User: The target is peptidyl-prolyl cis-trans isomerase C from Pseudomonas alcaligenes, and the binder is a 92-residue minibinder.

Target sequence: MPKAMARHILVKTEAEAAALKKRIAAGEAFDVLAKKYSTCPSGKKGGDLGEVRPGQMVRAVDQVIFKKPLREVHGPVKTQFGYHLIQVFYRE

Starting binder sequence: SELEKFIKILFKILKERPFLSSLLKEVEKFEKEKPKDFFEIIEGLLKNAKESKEDFVENLSFFMFLFASPEERPYLKEVAKEILKEVIKVVN

Structure prediction before any mutation:
Amino acid sequence: MPKAMARHILVKTEAEAAALKKRIAAGEAFDVLAKKYSTCPSGKKGGDLGEVRPGQMVRAVDQVIFKKPLREVHGPVKTQFGYHLIQVFYRE
Amino acid sequence: SELEKFIKILFKILKERPFLSSLLKEVEKFEKEKPKDFFEIIEGLLKNAKESKEDFVENLSFFMFLFASPEERPYLKEVAKEILKEVIKVVN
Repeated sequence: MPKAMARHILVKTEAEAAALKKRIAAGEAFDVLAKKYSTCPSGKKGGDLGEVRPGQMVRAVDQVIFKKPLREVHGPVKTQFGYHLIQVFYRE
Repeated sequence: SELEKFIKILFKILKERPFLSSLLKEVEKFEKEKPKDFFEIIEGLLKNAKESKEDFVENLSFFMFLFASPEERPYLKEVAKEILKEVIKVVN
């Protein structure tokens, strides 16, 4: 079965996600920003989602995790829960 | 109300499954600490139940994934389907 290792930051607004994306691009640590700003419980672990398999995420997030370039920060990705910044470390 | 009935169904089904105890604890904590955010999510899921059963299962299983321990993750899609079976009885 395909699997990936990913992390994310979840925030309520597109503006918040866009601002965090710019801060990451400027050199701030993704995991530090996740601990500070993510509304998801995974934020306590730097946004770590651990092992993810196809179909465990909503389609918009699943598409990023399994189809977008590794290591780049993707997003903002809109879901019913807010806006995600997503980074994929590994995919088989 | 449909909202109250859904919330009761959600917690009833989670409480019936001791192997989901970590998930139940995290969802109860979220409801207590961020009730406005919790109710907004529940309203969105009720809309899914009325408009697309597939979207309901996808979004509810993803919601639970965000709060679940790694050991709980394999069961979430089936649990979401069980919750749907009960919710459709109360939303028409």

What is the site like?

Model: It has a nonpolar patch around target M57, V58 and F81, along with polar Q80 and positively charged K12, K44 and R59. The starting binder meets it mainly through helices 3 and 4. All structures and binding effects here are computed predictions rather than experimental measurements.

User: With the start as the working design, what do D55Q and F65H do?

Model: Computed binding goes down sharply. In helix 4, Q55 loses the aspartate's salt bridge to target R59. F65 lay against target Q56 and M57; histidine keeps only M57, though it hydrogen-bonds to the target's L49 backbone. That bond apparently cannot offset the losses.

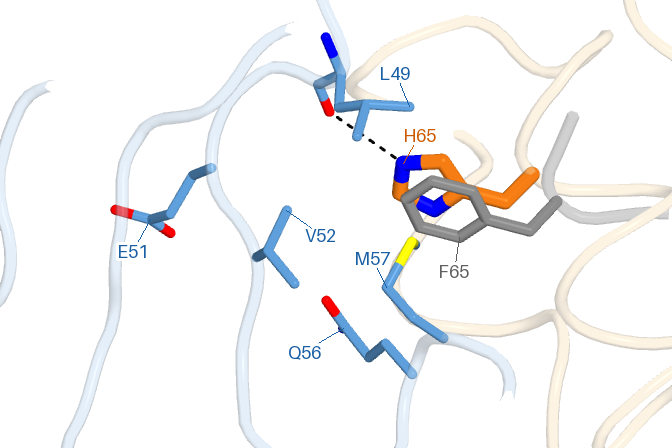
F65H near target L49, Q56 and M57, with the old side chain gray, the new one orange and target residues blue. The close-ups each come from a single predicted structure, whose polar contacts are dashed; a bond that most other predictions lack is treated as absent in the text.

User: What about E58R and R73K?

Model: The predicted effect is negative. E58 in helix 4 paired with target R59, whereas arginine puts like charges together. In helix 5, R73 hydrogen-bonded to the backbone of target L49 and E51, but lysine reaches only L49. Either mutation could be responsible.

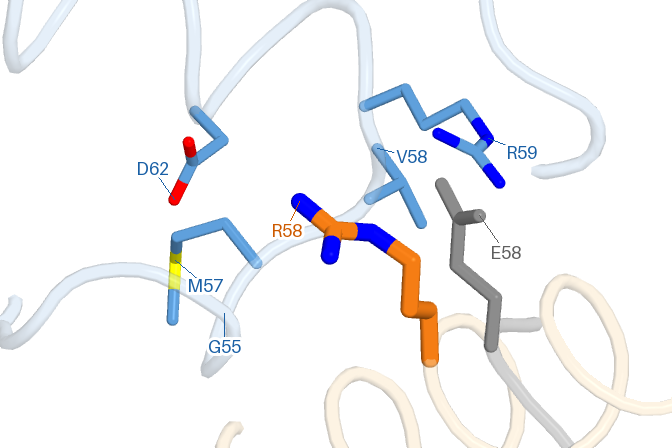
E58R beside target V58 and R59.

User: And F67I with V90I?

Model: This pair is predicted to strengthen binding and enters the working design. In helix 4, I67 touches target P41 as phenylalanine did, while binder F65 gains contact with target V52. Position 90, in helix 5, has no lasting target contact either way. The smaller residue at 67 may let helix 4 settle better, but neither mutation is tested alone.

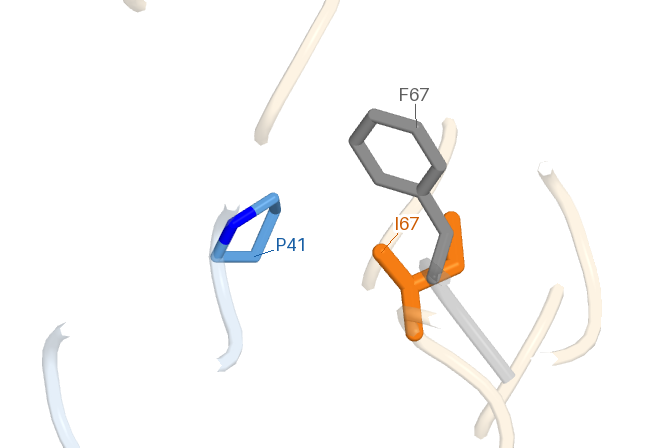
F67I next to target P41.

User: How do N48D, V57K and A80P fare?

Model: They are predicted to weaken binding greatly. N48 in helix 3 hydrogen-bonded to target Q80, which aspartate only grazes. Binder positions 57 and 80 make no steady target contact, although proline could disrupt helix 5.

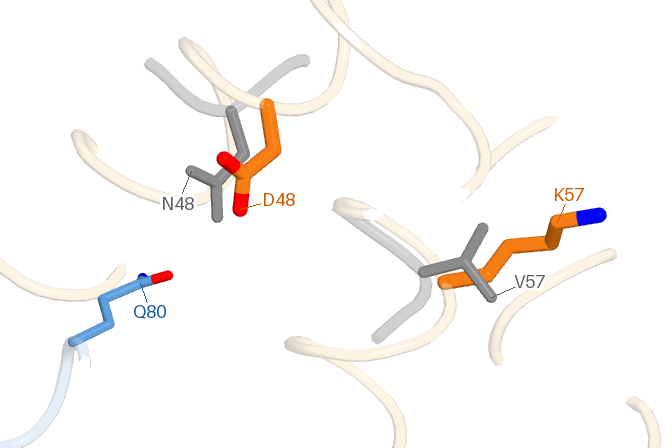
N48D and V57K, shown with target Q80.

User: What happens with D37E, L66I and I67K?

Model: Computed binding drops steeply, and the design has no reliable placement. Previously, binder D37 paired with target K12, L66 touched target H8 and C40, and I67 met target P41. Charge at a nonpolar contact or altered branching in helix 4 might spoil the fit.

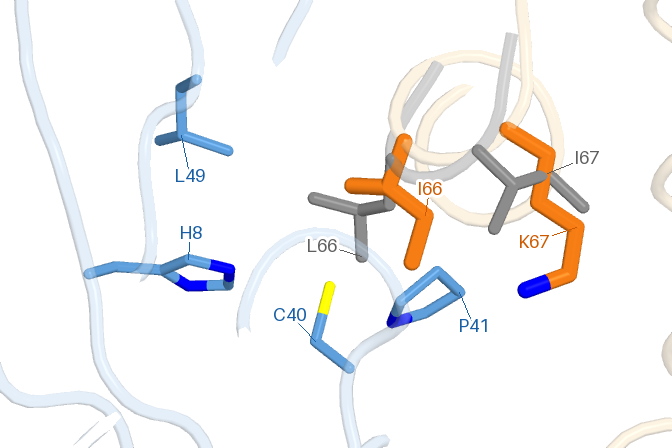
L66I and I67K with target H8, C40, P41 and L49.

User: What about E28I and G44K?

Model: Computed binding goes down. Position 28 in helix 2 stays out of contact. In helix 3, glycine scarcely reached target Q80, while lysine rests against it and bonds to its backbone. However, binder D55 and E58 lose their salt bridges to target R59, so the added bulk may shift the binder.

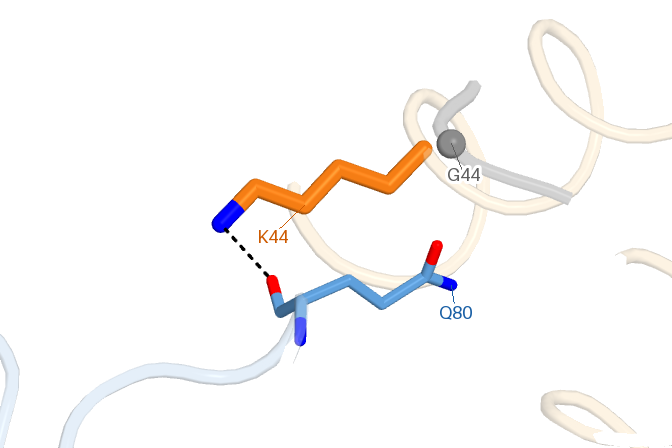
G44K beside target Q80.

User: And I41F with N48S?

Model: This design is predicted to weaken binding. In helix 3, F41 retains contact with target F81 and adds target L10, but the short S48 loses the hydrogen bond to target Q80. The salt bridges to target R59 also disappear. The extra packing seems insufficient compensation.

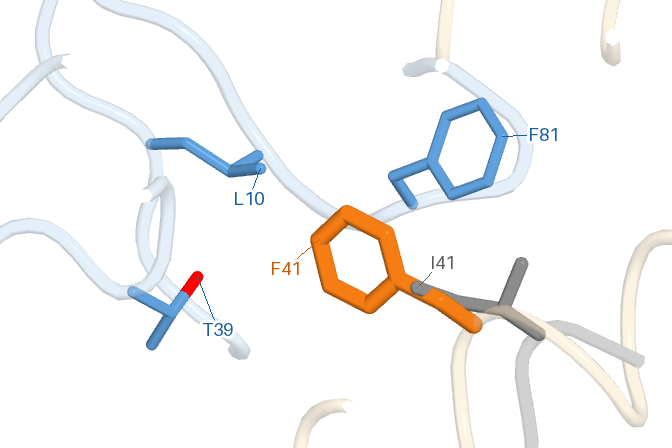
I41F among target L10, T39 and F81.

User: What do N59L and F63L do?

Model: The predicted effect is strongly negative, with no trustworthy pose. In helix 4, N59 hydrogen-bonded to target Q80, and both original residues touched target F81. Leucine offers neither an amide nor an aromatic ring, which may explain the result.

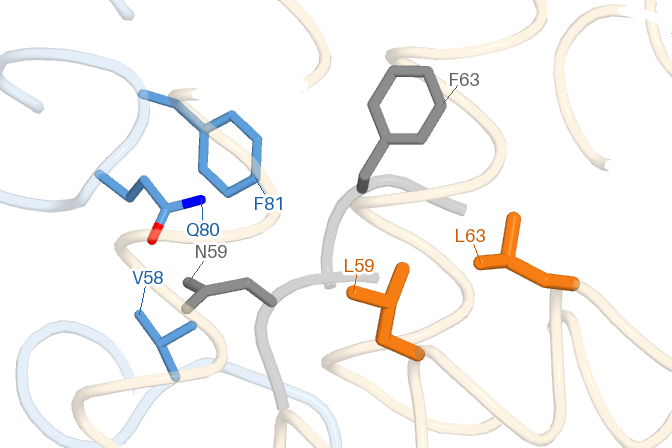
N59L and F63L overlaid on the earlier design's pose, with target V58, Q80 and F81.

User: How about D55S and F62L?

Model: Computed binding falls a long way. Serine gives up the salt bridge to target R59. Binder F62 nestled among target M57, V58, F81 and H84; leucine trades H84 for T79, and binder N48 loses its bond to target Q80. This pocket probably suits a broad ring, though the mutations' effects cannot be separated.

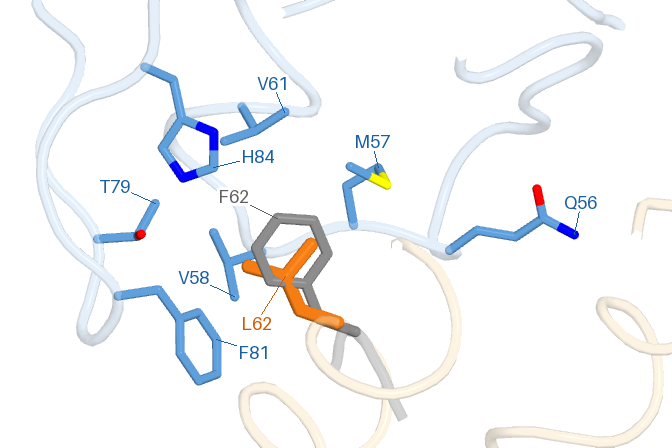
F62L among target M57, V58, T79, F81 and H84.

User: What about N59D, F63N and I67M?

Model: They are predicted to weaken binding severely, leaving the pose uncertain. The original residues met target Q80, F81 and P41. Introducing charge at 59 and polarity at 63 plausibly makes a poor partner for the target's F81 ring.

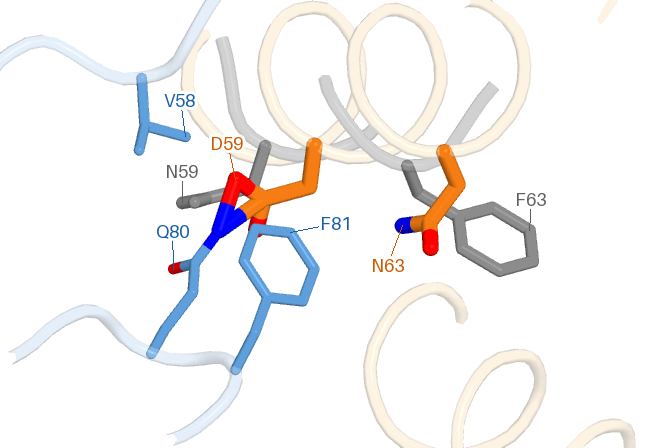
N59D and F63N with target V58, Q80 and F81.

User: And E58K with F63E?

Model: There is a large negative predicted effect, and the new contacts cannot be placed reliably. In the old arrangement, K58 would face positive target R59, and E63 would put a charge where a ring lay against target F81. Both look unfavorable.

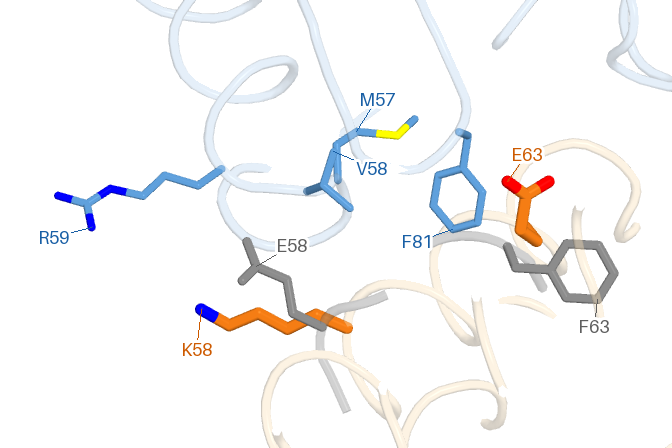
E58K and F63E with target M57, V58, R59 and F81.

User: What happens with K29E, I41M and I88L?

Model: Computed binding goes up, making this the working design. In helix 2, K29 sat near the like charge of target K44; glutamate forms a salt bridge instead. Binder E26 also pairs with that lysine, F30 meets target P41, and binder K34 bonds to the target's S38 backbone. M41 keeps contact with target F81, and position 88 remains off the interface. Closer engagement of helix 2 may explain the gain, which comes despite losing the salt bridges to target R59.

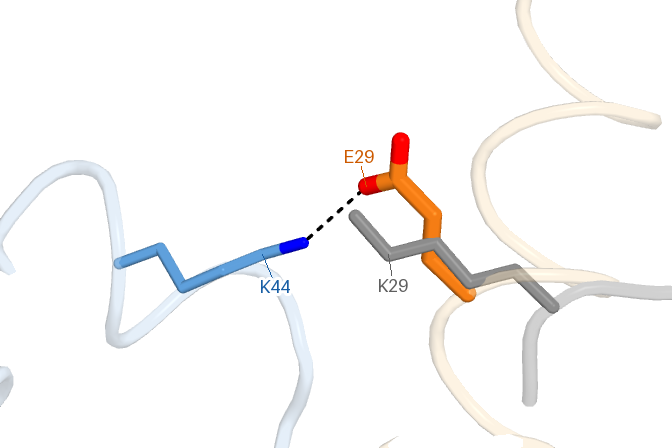
K29E beside target K44.

User: What about K36E and L84G?

Model: Computed binding is essentially unchanged, so the working design stays. Neither position, in helices 3 and 5 respectively, holds a target contact before or after. Binder E26 gains a salt bridge to target K45 without evident benefit.

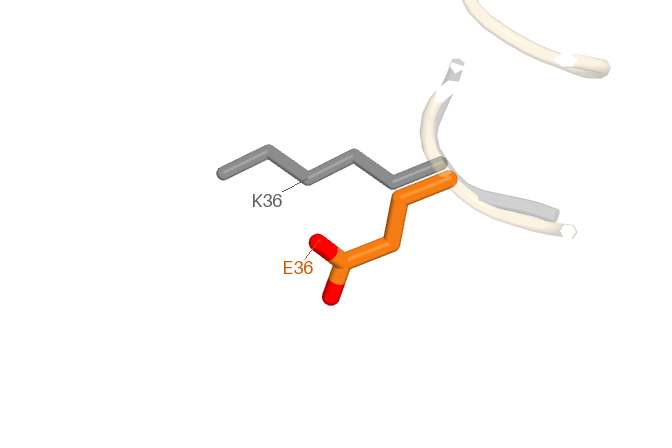
K36E, with no target residue near enough to draw.

User: How do E29Q, E33R and E40D fare?

Model: Their predicted effect is negative. Binder E29 and E33 both paired with target K44; glutamine lets go, and arginine brings a like charge. D40 preserves the salt bridge to target K12, so the helix 2 mutations are the likelier cause.

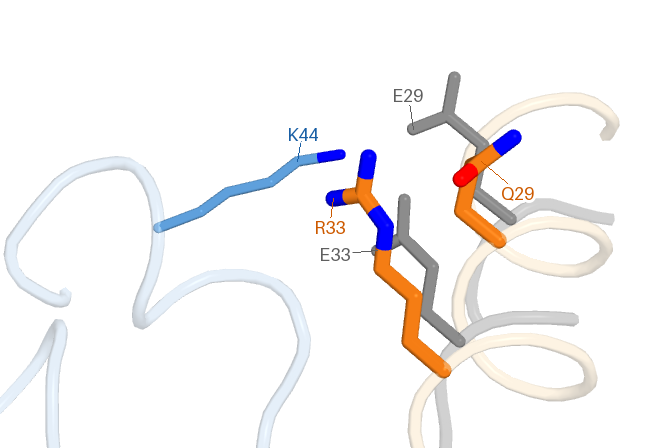
E33R and E29Q with target K44.

User: And E40T, M41I and R73L?

Model: Computed binding goes down markedly. T40 loses the salt bridge to target K12, while I41 still touches target F81. Leucine at 73 cannot reproduce arginine's hydrogen bonds to the backbone of target L49 and E51. The lost polar contacts probably matter most.

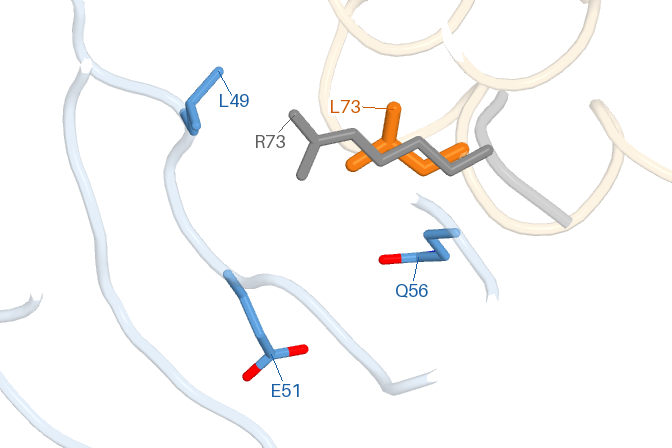
R73L near target L49, E51 and Q56.

User: What do F30L, K34N and N48H do?

Model: Together they are predicted to weaken binding. H48 maintains a hydrogen bond to target Q80, but L30 leaves target P41, and loop residue N34 loses the bond to the target's S38 backbone. Binder E26 and E29 also release target K44, suggesting that helix 2 loosens.

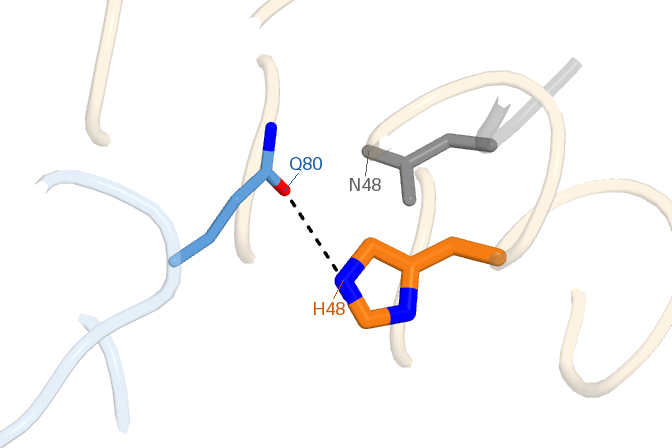
N48H beside target Q80.

User: What about F19E and I42M?

Model: The predicted effect is positive, and both join the working design. Neither loop position 19 nor helix 3 position 42 has a steady target contact, before or after. Target F81 gains contact with binder L45 and loses it with binder N59. These contacts do not clearly explain the improvement.

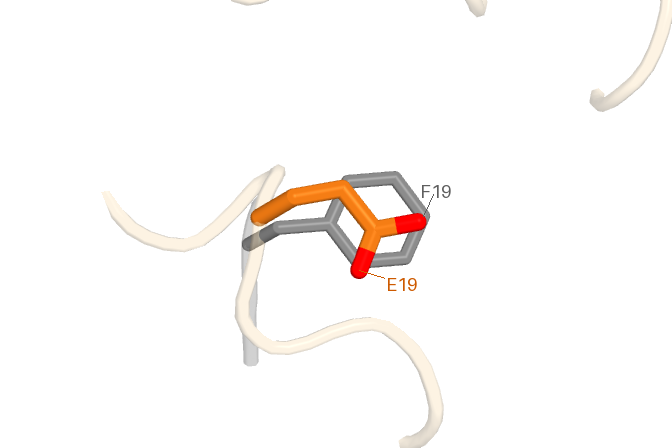
F19E, with no target residue close enough to show.

User: And F30Y with D37N?

Model: Computed binding drops substantially. Y30 stays against target P41 and adds a hydrogen bond to the target's T39 backbone. Neutral N37 still touches target T39 but loses the salt bridge to target K12, and binder L45 leaves target F81. The missing charge may outweigh the new bond.

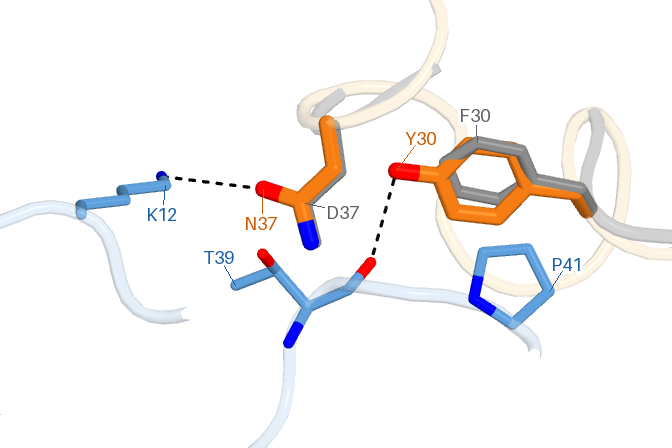
F30Y and D37N with target K12, T39 and P41.

User: How about M41L and R73V?

Model: They are predicted to weaken binding considerably. L41 keeps contact with target F81, but valine at 73 loses the backbone bonds to target L49 and E51 and only brushes target Q56. Binder L45 and F62 also lose packing. Arginine's reach and hydrogen bonding may help seat the whole interface.

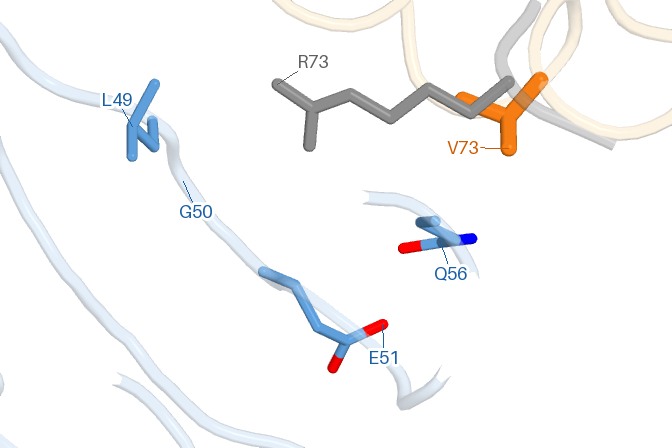
R73V near target L49, G50, E51 and Q56.

User: Which design comes out best overall?

Model: The one carrying F19E, K29E, I41M, I42M, F67I, I88L and V90I. Its computed binding is far above the start's, and its interface is predicted with confidence.

Final binder sequence: SELEKFIKILFKILKERPELSSLLKEVEEFEKEKPKDFFEMMEGLLKNAKESKEDFVENLSFFMFLIASPEERPYLKEVAKEILKEVLKIVN

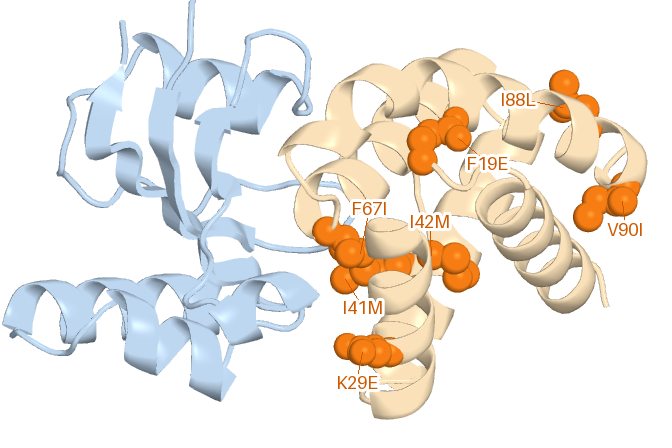
The final complex, with the target pale blue, the binder pale orange and side chains that differ from the start as orange spheres.

User: What does this target want from a binder?

Model: Since mutations come in groups, individual preferences are inferences. The predictions favor a nonpolar center on helix 4: aromatic F62 in the pocket by target M57 and H84, F63 against target F81, and F65 against target V52 and M57. Aliphatic L66 and I67 cover target C40 and P41, while binder M41 and L45 add packing around target F81.

Around that center, they favor acids at binder 26, 29 and 33 facing target K44, and at 37 and 40 facing target K12. They also favor F30 against target P41, hydrogen bonds from N48 and N59 to target Q80, and the long side chains of K34 and R73 reaching the target's backbone. Salt bridges to target R59 appear dispensable.

The predictions argue against positive charges facing target K44 or R59, smaller or polar replacements for the aromatics at 62, 63 and 65, shortening R73, and probably proline within a helix. A new contact is no assurance of better computed binding when established ones are lost along the way.